Scientist: The target is a sulfur carrier protein from Tatumella: MQIKVNDNVISVESSCPVNRLLHTLSVAVQGTALAVNERIIPASEWAGYRLQENDDVVIFQVIAGG

The starting antibody Fv, numbered sequentially along each chain, is: VH: QVQLVQSGAEVKKPGASVKVSCKASGYGVDEHHVNWVRQAPGQGLEWMGWIDAKLGLLNYAQKVQGRVTMTADTSTSTAYMDLRSLRSDDTAVYYCARTASLGDAHFMDVWGQGTTVTVSS VL: DIVMTQTPLSLSVTPGQPASISCKSSQSVLDDYGNNQLYWYLQKPGQPPQLLIYKASNRFSGVPDRFSGSGSGTDFTLKISRVEAEDVGIYYCMQDLEGTITFGQGTKVEIK

Predicted complex (target, then binder):
């Protein structure tokens, strides 16, 4: 299936869990936040959250206090 | 052919900054993570961080957090590492290396030739 | 950070004899998919490092079968069944469990 990650179209396995996506992309878990279709998905839910065709994923880094 | 070509040797004073470049040939610099790894004379490898230019993501090693900035220019296919507030113990060879994937394994497959940075008073 | 500790830090080996290098991590490098995210590199004199072993026990393409990796969790071993002159250099273990990379201190292998 195809999804969008930070404005890049990517092919992934069907019903790919969020934590699998991050592993495939070699993204660091610590300090990372993630939204799917403009909704923040907490890190505790990443293993159970299944991505769908054409989901819009935004990966960003959380910096406490700037 | 895929290769990483780094800028030339630098000699710096304590308190100065250095910016090392790493030009990717045979592929776009945004196609893989670019890691920076340094090696002080007679010492082991020390990972400094990586940049993902496609996704706009960074990861800095804790030891250099606050002193390092990693950037990339996709139009020139070049990654940069800027290390500030230099100290004598920053004297090292600085390597750039791209991350490759083989299934779910991620490893550094192509390395630059290294850039010697000497920090001395 | 996950600390990687190699022993010994230096080996002097007669050509044709075996060599063994230990790598211990401060916490498990086994991921949720059952893979040890543990890698072995060789840095030959005057060269950047090159990959030997990925995911603890898999030889990378072109690596001679005298190199083998074993272990799981926190304890890993690289073995060279018969050390050759071309095997001289510094061997590093590396972990990449969660996108933050750490190396062991290195083990220098020399021919005596």
């Amino acid at each position: 299936m195809q999804i969008k990650v930070n404005d890049n179209v990517i092919s992934v396995e069907s019903s790919c869990p969020v934590n699998r996506l991050l592993h495939t992309l070699s993204v660091a878990v610590q300090g990372t936040a993630l939204a799917v279709n403009e909704r923040i998905i907490p890190a505790s839910e990443w293993a159970g959250y299944r991505l769908q065709e054409n989901d819009d994923v935004v990966i960003f880094q959380v910096i406490a206090g700037g | 052919q895929v290769q990483l070509v780094q800028s030339g040797a630098e000699v710096k004073k304590p308190g100065a900054s250095v910016k090392v470049s790493c030009k990717a040939s045979g592929y776009g610099v945004d196609e893989h993570h670019v890691n920076w790894v340094r090696q002080a004379p007679g010492q082991g490898l020390e990972w400094m961080g990586w940049i993902d230019a496609k996704l706009g993501l960074l990861n800095y090693a804790q030891k250099v957090q606050g002193r390092v900035t990693m950037t990339a220019d996709t139009s020139t296919s070049t990654a940069y590492m800027d290390l500030r507030s230099l100290r004598s113990d920053d004297t090292a060879v600085y390597y750039c290396a791209r991350t490759a994937s083989l299934g779910d394994a991620h490893f550094m497959d192509v390395w630059g030739q290294g850039t010697t940075v000497t920090v001395s008073s | 950070d996950i600390v990687m500790t190699q022993t010994p830090l230096s080996l002097s080996v007669t050509p044709g004899q075996p060599a063994s290098i230990s790598c211990k991590s401060s916490q498990s490098v086994l991921d949720d998919y059952g893979n040890n995210q543990l890698y072995w590199y060789l840095q030959k004199p005057g060269q950047p490092p090159q990959l030997l072993i990925y995911k603890a026990s898999n030889r990378f393409s072109g690596v001679p079968d005298r190199f083998s990796g074993s272990g799981s969790g926190t304890d890993f071993t690289l073995k060279i069944s018969r050390v050759e002159a071309e095997d001289v250099g510094i061997y590093y273990c590396m972990q990449d469990l969660e996108g933050t990379i750490t190396f062991g201190q290195g083990t220098k292998v020399e021919i005596k």

Colleague: Every structure and binding outcome here is predicted from a scored model of the interface, not measured.

Scientist: What does light-chain G99I do? The glycine only grazes target A28.

Colleague: It ranks worse than the starting parent sequence. The variant has no reliable pose, so a lack of room for isoleucine is only a guess.

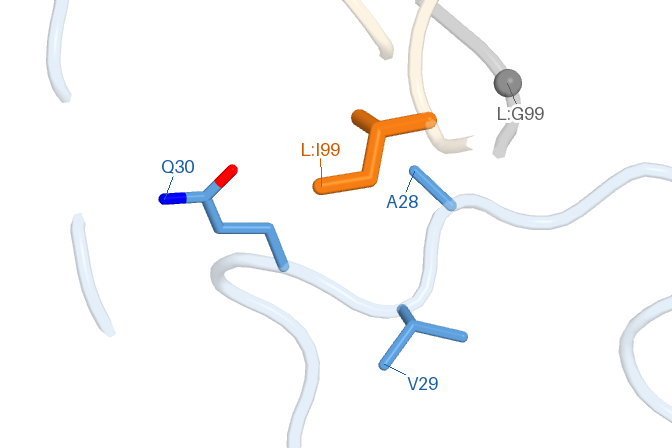
Light-chain G99I near target A28, V29 and Q30, with the old residue gray, the new orange and the target's blue. These views use one predicted model apiece and draw its polar contacts as dashes; only those that persist from model to model count as bonds in the text.

Scientist: And heavy-chain D52L/L57H? D52 brushes target L25, while L57 rests against target V27, I59 and Q61.

Colleague: That ranks far worse, with no trustworthy pose. Polar histidine may suit the largely hydrophobic patch poorly, but either swap could be responsible.

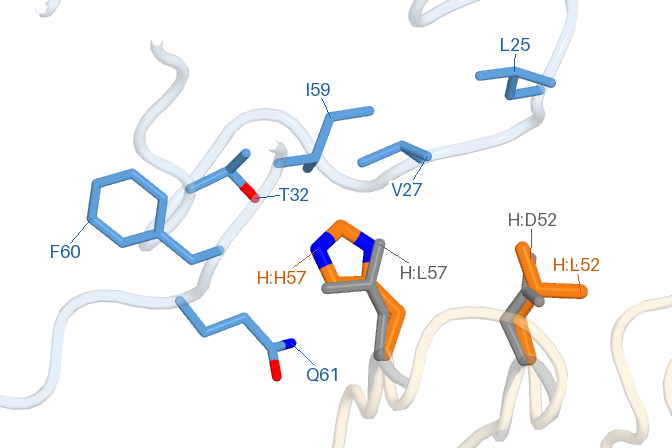
Heavy-chain D52L/L57H laid onto the parent's pose, near target L25, V27, I59 and Q61.

Scientist: How about heavy-chain H33Q/F107L? H33 hydrogen-bonds to the target's L25 backbone and touches S26; F107 has no consistent contact.

Colleague: It ranks about level, so the parent stays. Glutamine keeps those contacts and adds a bond to the S26 backbone, and heavy-chain H106 packs against target H23, without a net benefit.

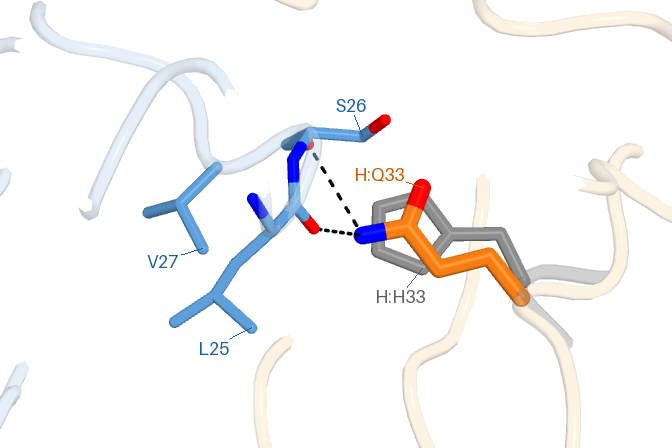
Heavy-chain H33Q beside target L25, S26 and V27.

Scientist: What about heavy-chain D52E/L55Y? Near D52's light touch on target L25, L55 contacts target V5 and N6, bonding to N6 through its backbone.

Colleague: This is a far poorer predicted binder, and its placement is uncertain. Both side chains grow, which might crowd CDR-H2 against the target.

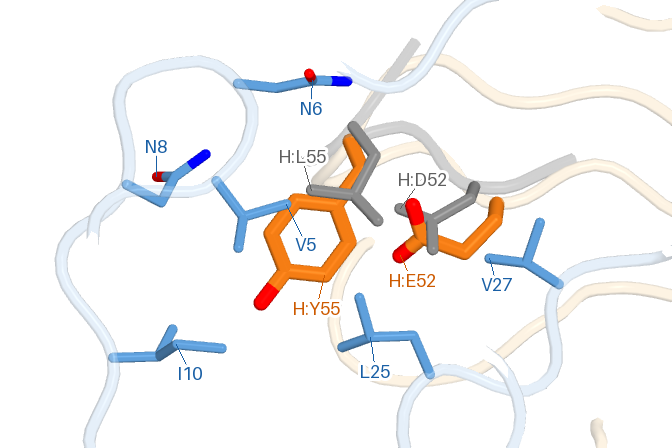
Heavy-chain D52E/L55Y near target V5, N6 and L25.

Scientist: Take heavy-chain L57M/D104N. L57 covers the target's V27 patch, and D104 makes a backbone hydrogen bond to target H23.

Colleague: By the score, it is inferior. Methionine keeps leucine's partners, but N104 hardly reaches H23, and heavy-chain L55 loses target V5. Either swap might loosen the fit.

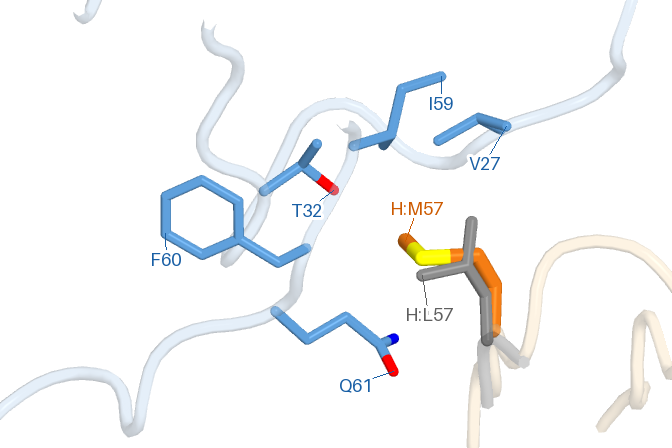
Heavy-chain L57M against target V27, I59 and Q61.

Scientist: What of heavy-chain H33K, replacing the CDR-H1 histidine that meets target L25 and S26?

Colleague: It ranks better and becomes the parent sequence. Lysine bonds to both residues' backbones. Heavy-chain N59 gains target A28, and light-chain D31 and Y33 gain target H23, while heavy-chain W50 loses target V27. Glutamine makes the same bonds, so lysine's reach or its positive charge near backbone carbonyls may be what counts.

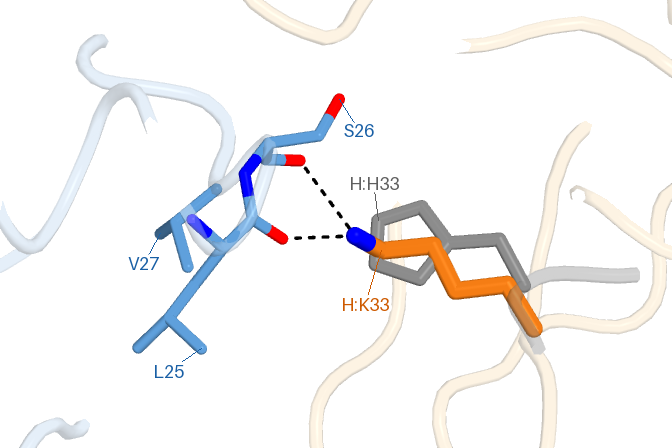
Heavy-chain H33K beside target L25, S26 and V27.

Scientist: Then heavy-chain K33D/G103E? K33 holds those backbone bonds, and G103 has no stable target contact.

Colleague: The pair ranks far worse. D33 scarcely meets target L25 and S26. Heavy-chain W50 and L55 gain packing, but heavy-chain N59 and light-chain D31 lose theirs. A short, negative side chain probably cannot serve those carbonyls, though G103E may contribute.

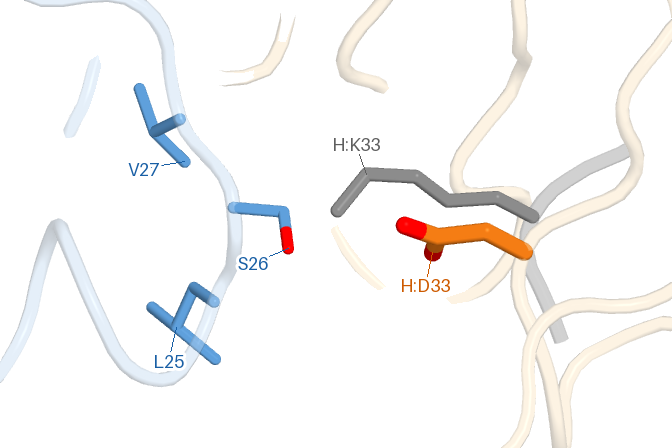
Heavy-chain K33D beside target L25, S26 and V27.

Scientist: How does heavy-chain M108L/light-chain D96N fare? M108 makes no lasting target contact, and D96 just skims target S26.

Colleague: It is a better predicted binder, and both swaps carry forward. Neither residue gains a contact, and light-chain D31 loses its packing against target H23, so the contacts don't explain the improvement.

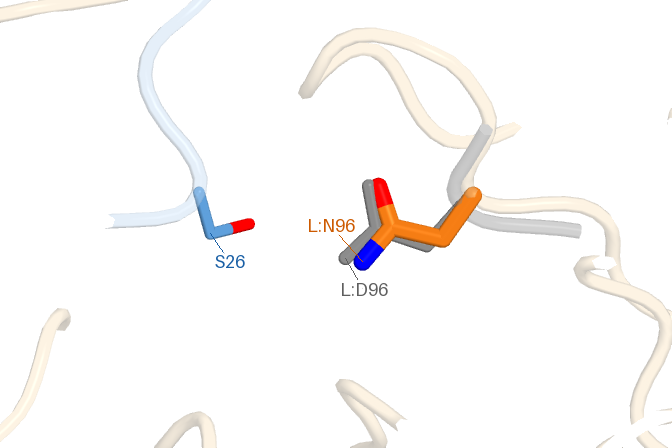
Light-chain D96N near target S26.

Scientist: And heavy-chain K33T/K54T? In this parent, K33 bonds to the target's L25 backbone and touches S26, while K54 contacts target N8 through packing and a backbone bond.

Colleague: That is far inferior by the score. T54 keeps both N8 interactions, whereas T33 has no steady hold on the target. This points to threonine being too short at 33, although the swaps aren't separated.

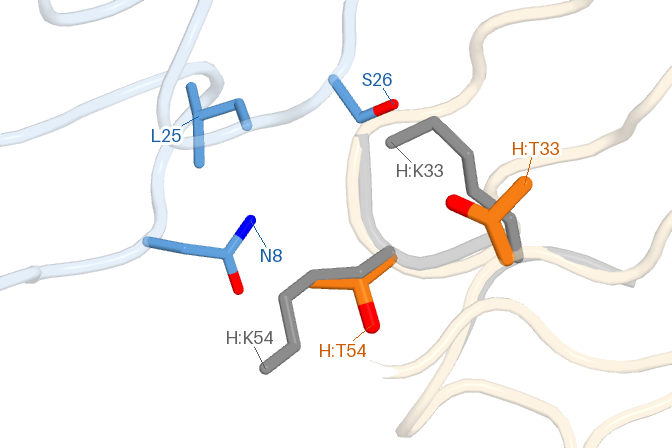
Heavy-chain K33T/K54T with target N8, L25 and S26.

Scientist: Light-chain D31 now hydrogen-bonds to target H23. What happens with D31L?

Colleague: The ranking is essentially unchanged, and D31 stays. Leucine packs against H23 instead. Gains elsewhere include a salt bridge from light-chain D32 to target R20, but light-chain Y33 loses its packing against R20 and H23. The changes may cancel.

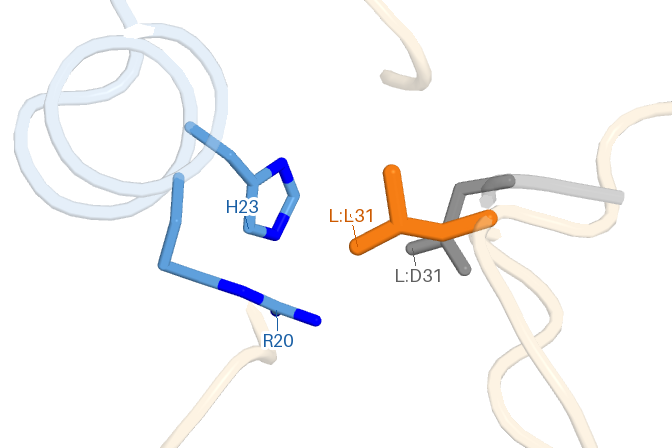
Light-chain D31L near target R20 and H23.

Scientist: What about heavy-chain D104N alone? The aspartate currently forms a salt bridge with target R20 and lies against H23.

Colleague: It ranks worse. Asparagine keeps the H23 contact but loses the salt bridge. The two side chains are similar in size, so the negative charge likely matters.

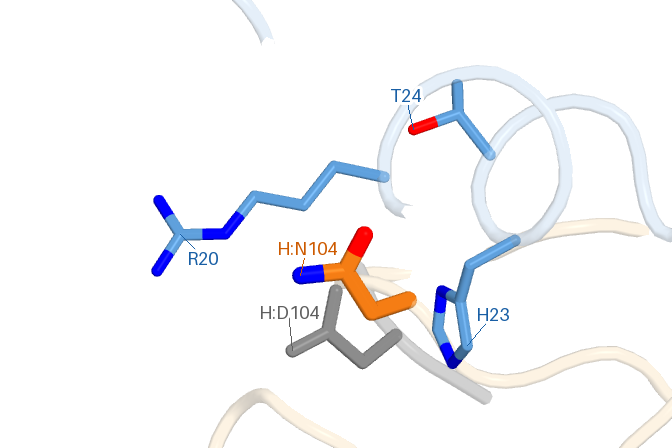
Heavy-chain D104N near target R20, H23 and T24.

Scientist: And heavy-chain L57H alone, where leucine meets target V27, I59 and Q61?

Colleague: It is a much poorer predicted binder, without a dependable pose. This swap needs no change at heavy-chain D52 to do harm, plausibly because a polar ring matches the patch in neither shape nor chemistry.

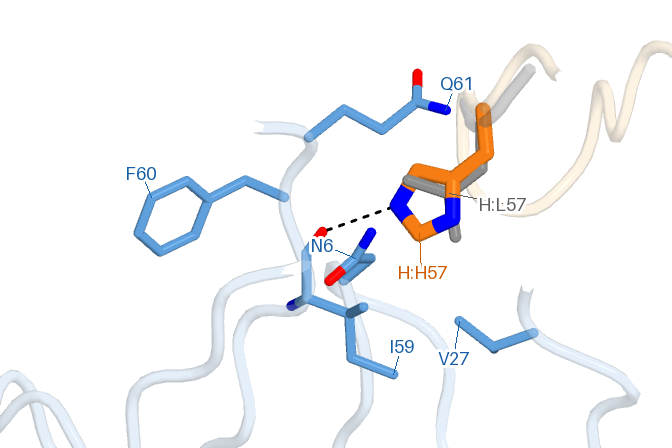
Heavy-chain L57H near target V27, I59 and Q61.

Scientist: Heavy-chain H106 bonds to the target's H23 backbone and nestles against T24 and S26. How does H106R compare?

Colleague: It comes out inferior by the score. Arginine keeps that bond and adds others to H23 and S26, but packs against H23 instead of T24 and S26. Heavy-chain D104 loses its H23 packing as light-chain D31 gains some. Histidine's compact fit may be worth more than extra hydrogen bonds.

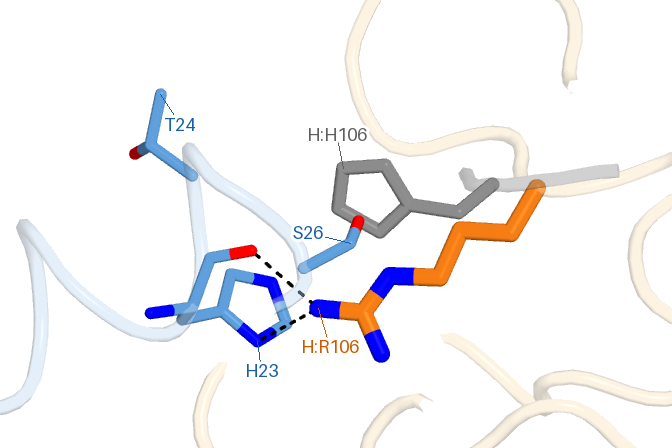
Heavy-chain H106R beside target H23, T24 and S26.

Scientist: Consider heavy-chain L58H/light-chain Y33H. L58's backbone bonds to target Q61. Y33 bonds to target N19 and the R20 backbone, and lies against R20 and H23.

Colleague: This variant ranks worse. H58 preserves the Q61 bond. Light-chain H33 still touches and bonds to R20, but loses N19 and H23. The smaller ring may cover too little of this helix, though L58H could share the blame.

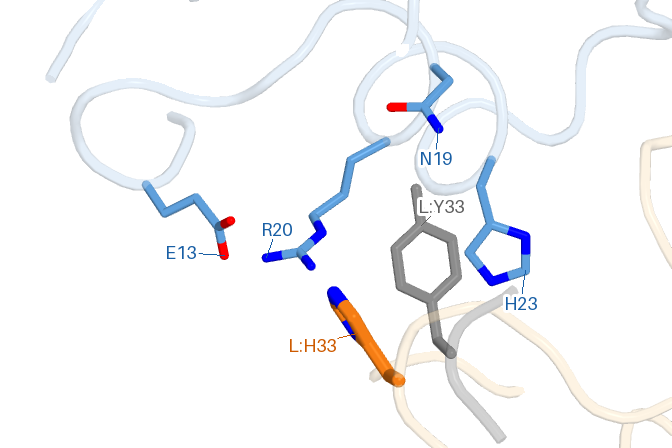
Light-chain Y33H near target N19, R20 and H23.

Scientist: What does heavy-chain L57F do at leucine's patch of target V27, I59 and Q61?

Colleague: It ranks far worse. Phenylalanine retains those partners and also reaches target T32 and F60, so lost contacts aren't the explanation. Perhaps the bulky ring strains a site better shaped for leucine.

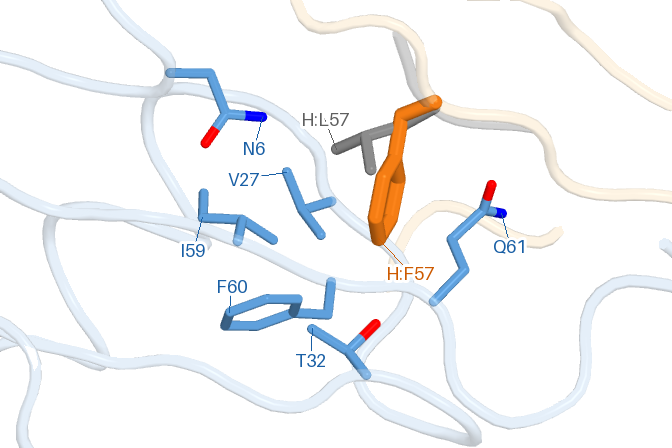
Heavy-chain L57F among target V27, T32, I59, F60 and Q61.

Scientist: And light-chain Y33F? The tyrosine has those hydrogen bonds to target N19 and R20, and packs against R20 and H23.

Colleague: It is superior by the score and becomes the parent sequence. Phenylalanine gives up the bonds but lies against N19, R20 and H23. Heavy-chain L55 gains target L25, and light-chain E98 forms a backbone-to-backbone bond with target V29. The ring's coverage seems more useful than the hydroxyl, which costs energy to strip of water.

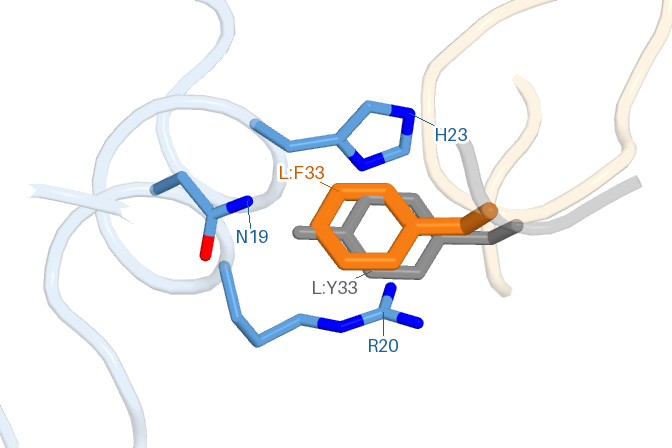
Light-chain Y33F against target N19, R20 and H23.

Scientist: Which design ranks best overall?

Colleague: The one carrying heavy-chain H33K/M108L and light-chain Y33F/D96N. It ranks far better than the start and has a confidently modeled interface: VH: QVQLVQSGAEVKKPGASVKVSCKASGYGVDEHKVNWVRQAPGQGLEWMGWIDAKLGLLNYAQKVQGRVTMTADTSTSTAYMDLRSLRSDDTAVYYCARTASLGDAHFLDVWGQGTTVTVSS VL: DIVMTQTPLSLSVTPGQPASISCKSSQSVLDDFGNNQLYWYLQKPGQPPQLLIYKASNRFSGVPDRFSGSGSGTDFTLKISRVEAEDVGIYYCMQNLEGTITFGQGTKVEIK

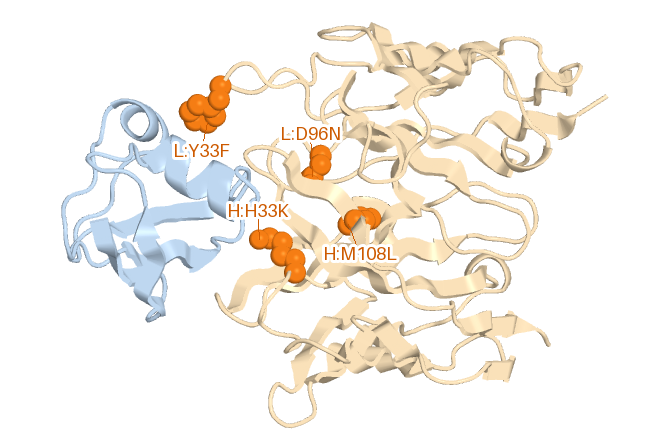
The whole final complex, with the target pale blue, the binder pale orange and side chains that differ from the start as orange spheres.

Scientist: So what does this target want from a binder?

Colleague: The predictions favor leucine at heavy-chain 57 against target V27, I59 and Q61, and a long, positive donor at heavy-chain 33 for the target's L25 backbone. Around that leucine, heavy-chain K54, L55 and L58 supply backbone bonds to target N8, N6 and Q61.

Along the target helix, they favor a negative charge at heavy-chain 104 for R20, a compact histidine at heavy-chain 106 by H23 and T24, and phenylalanine at light-chain 33 across N19, R20 and H23. Heavy-chain L108 and light-chain N96 are supported only as a pair.

They disfavor histidine or phenylalanine at heavy-chain 57, asparagine at heavy-chain 104, arginine at heavy-chain 106, isoleucine at light-chain 99 and, probably, short side chains at heavy-chain 33. Matching shape and charge appears to matter more than adding contacts.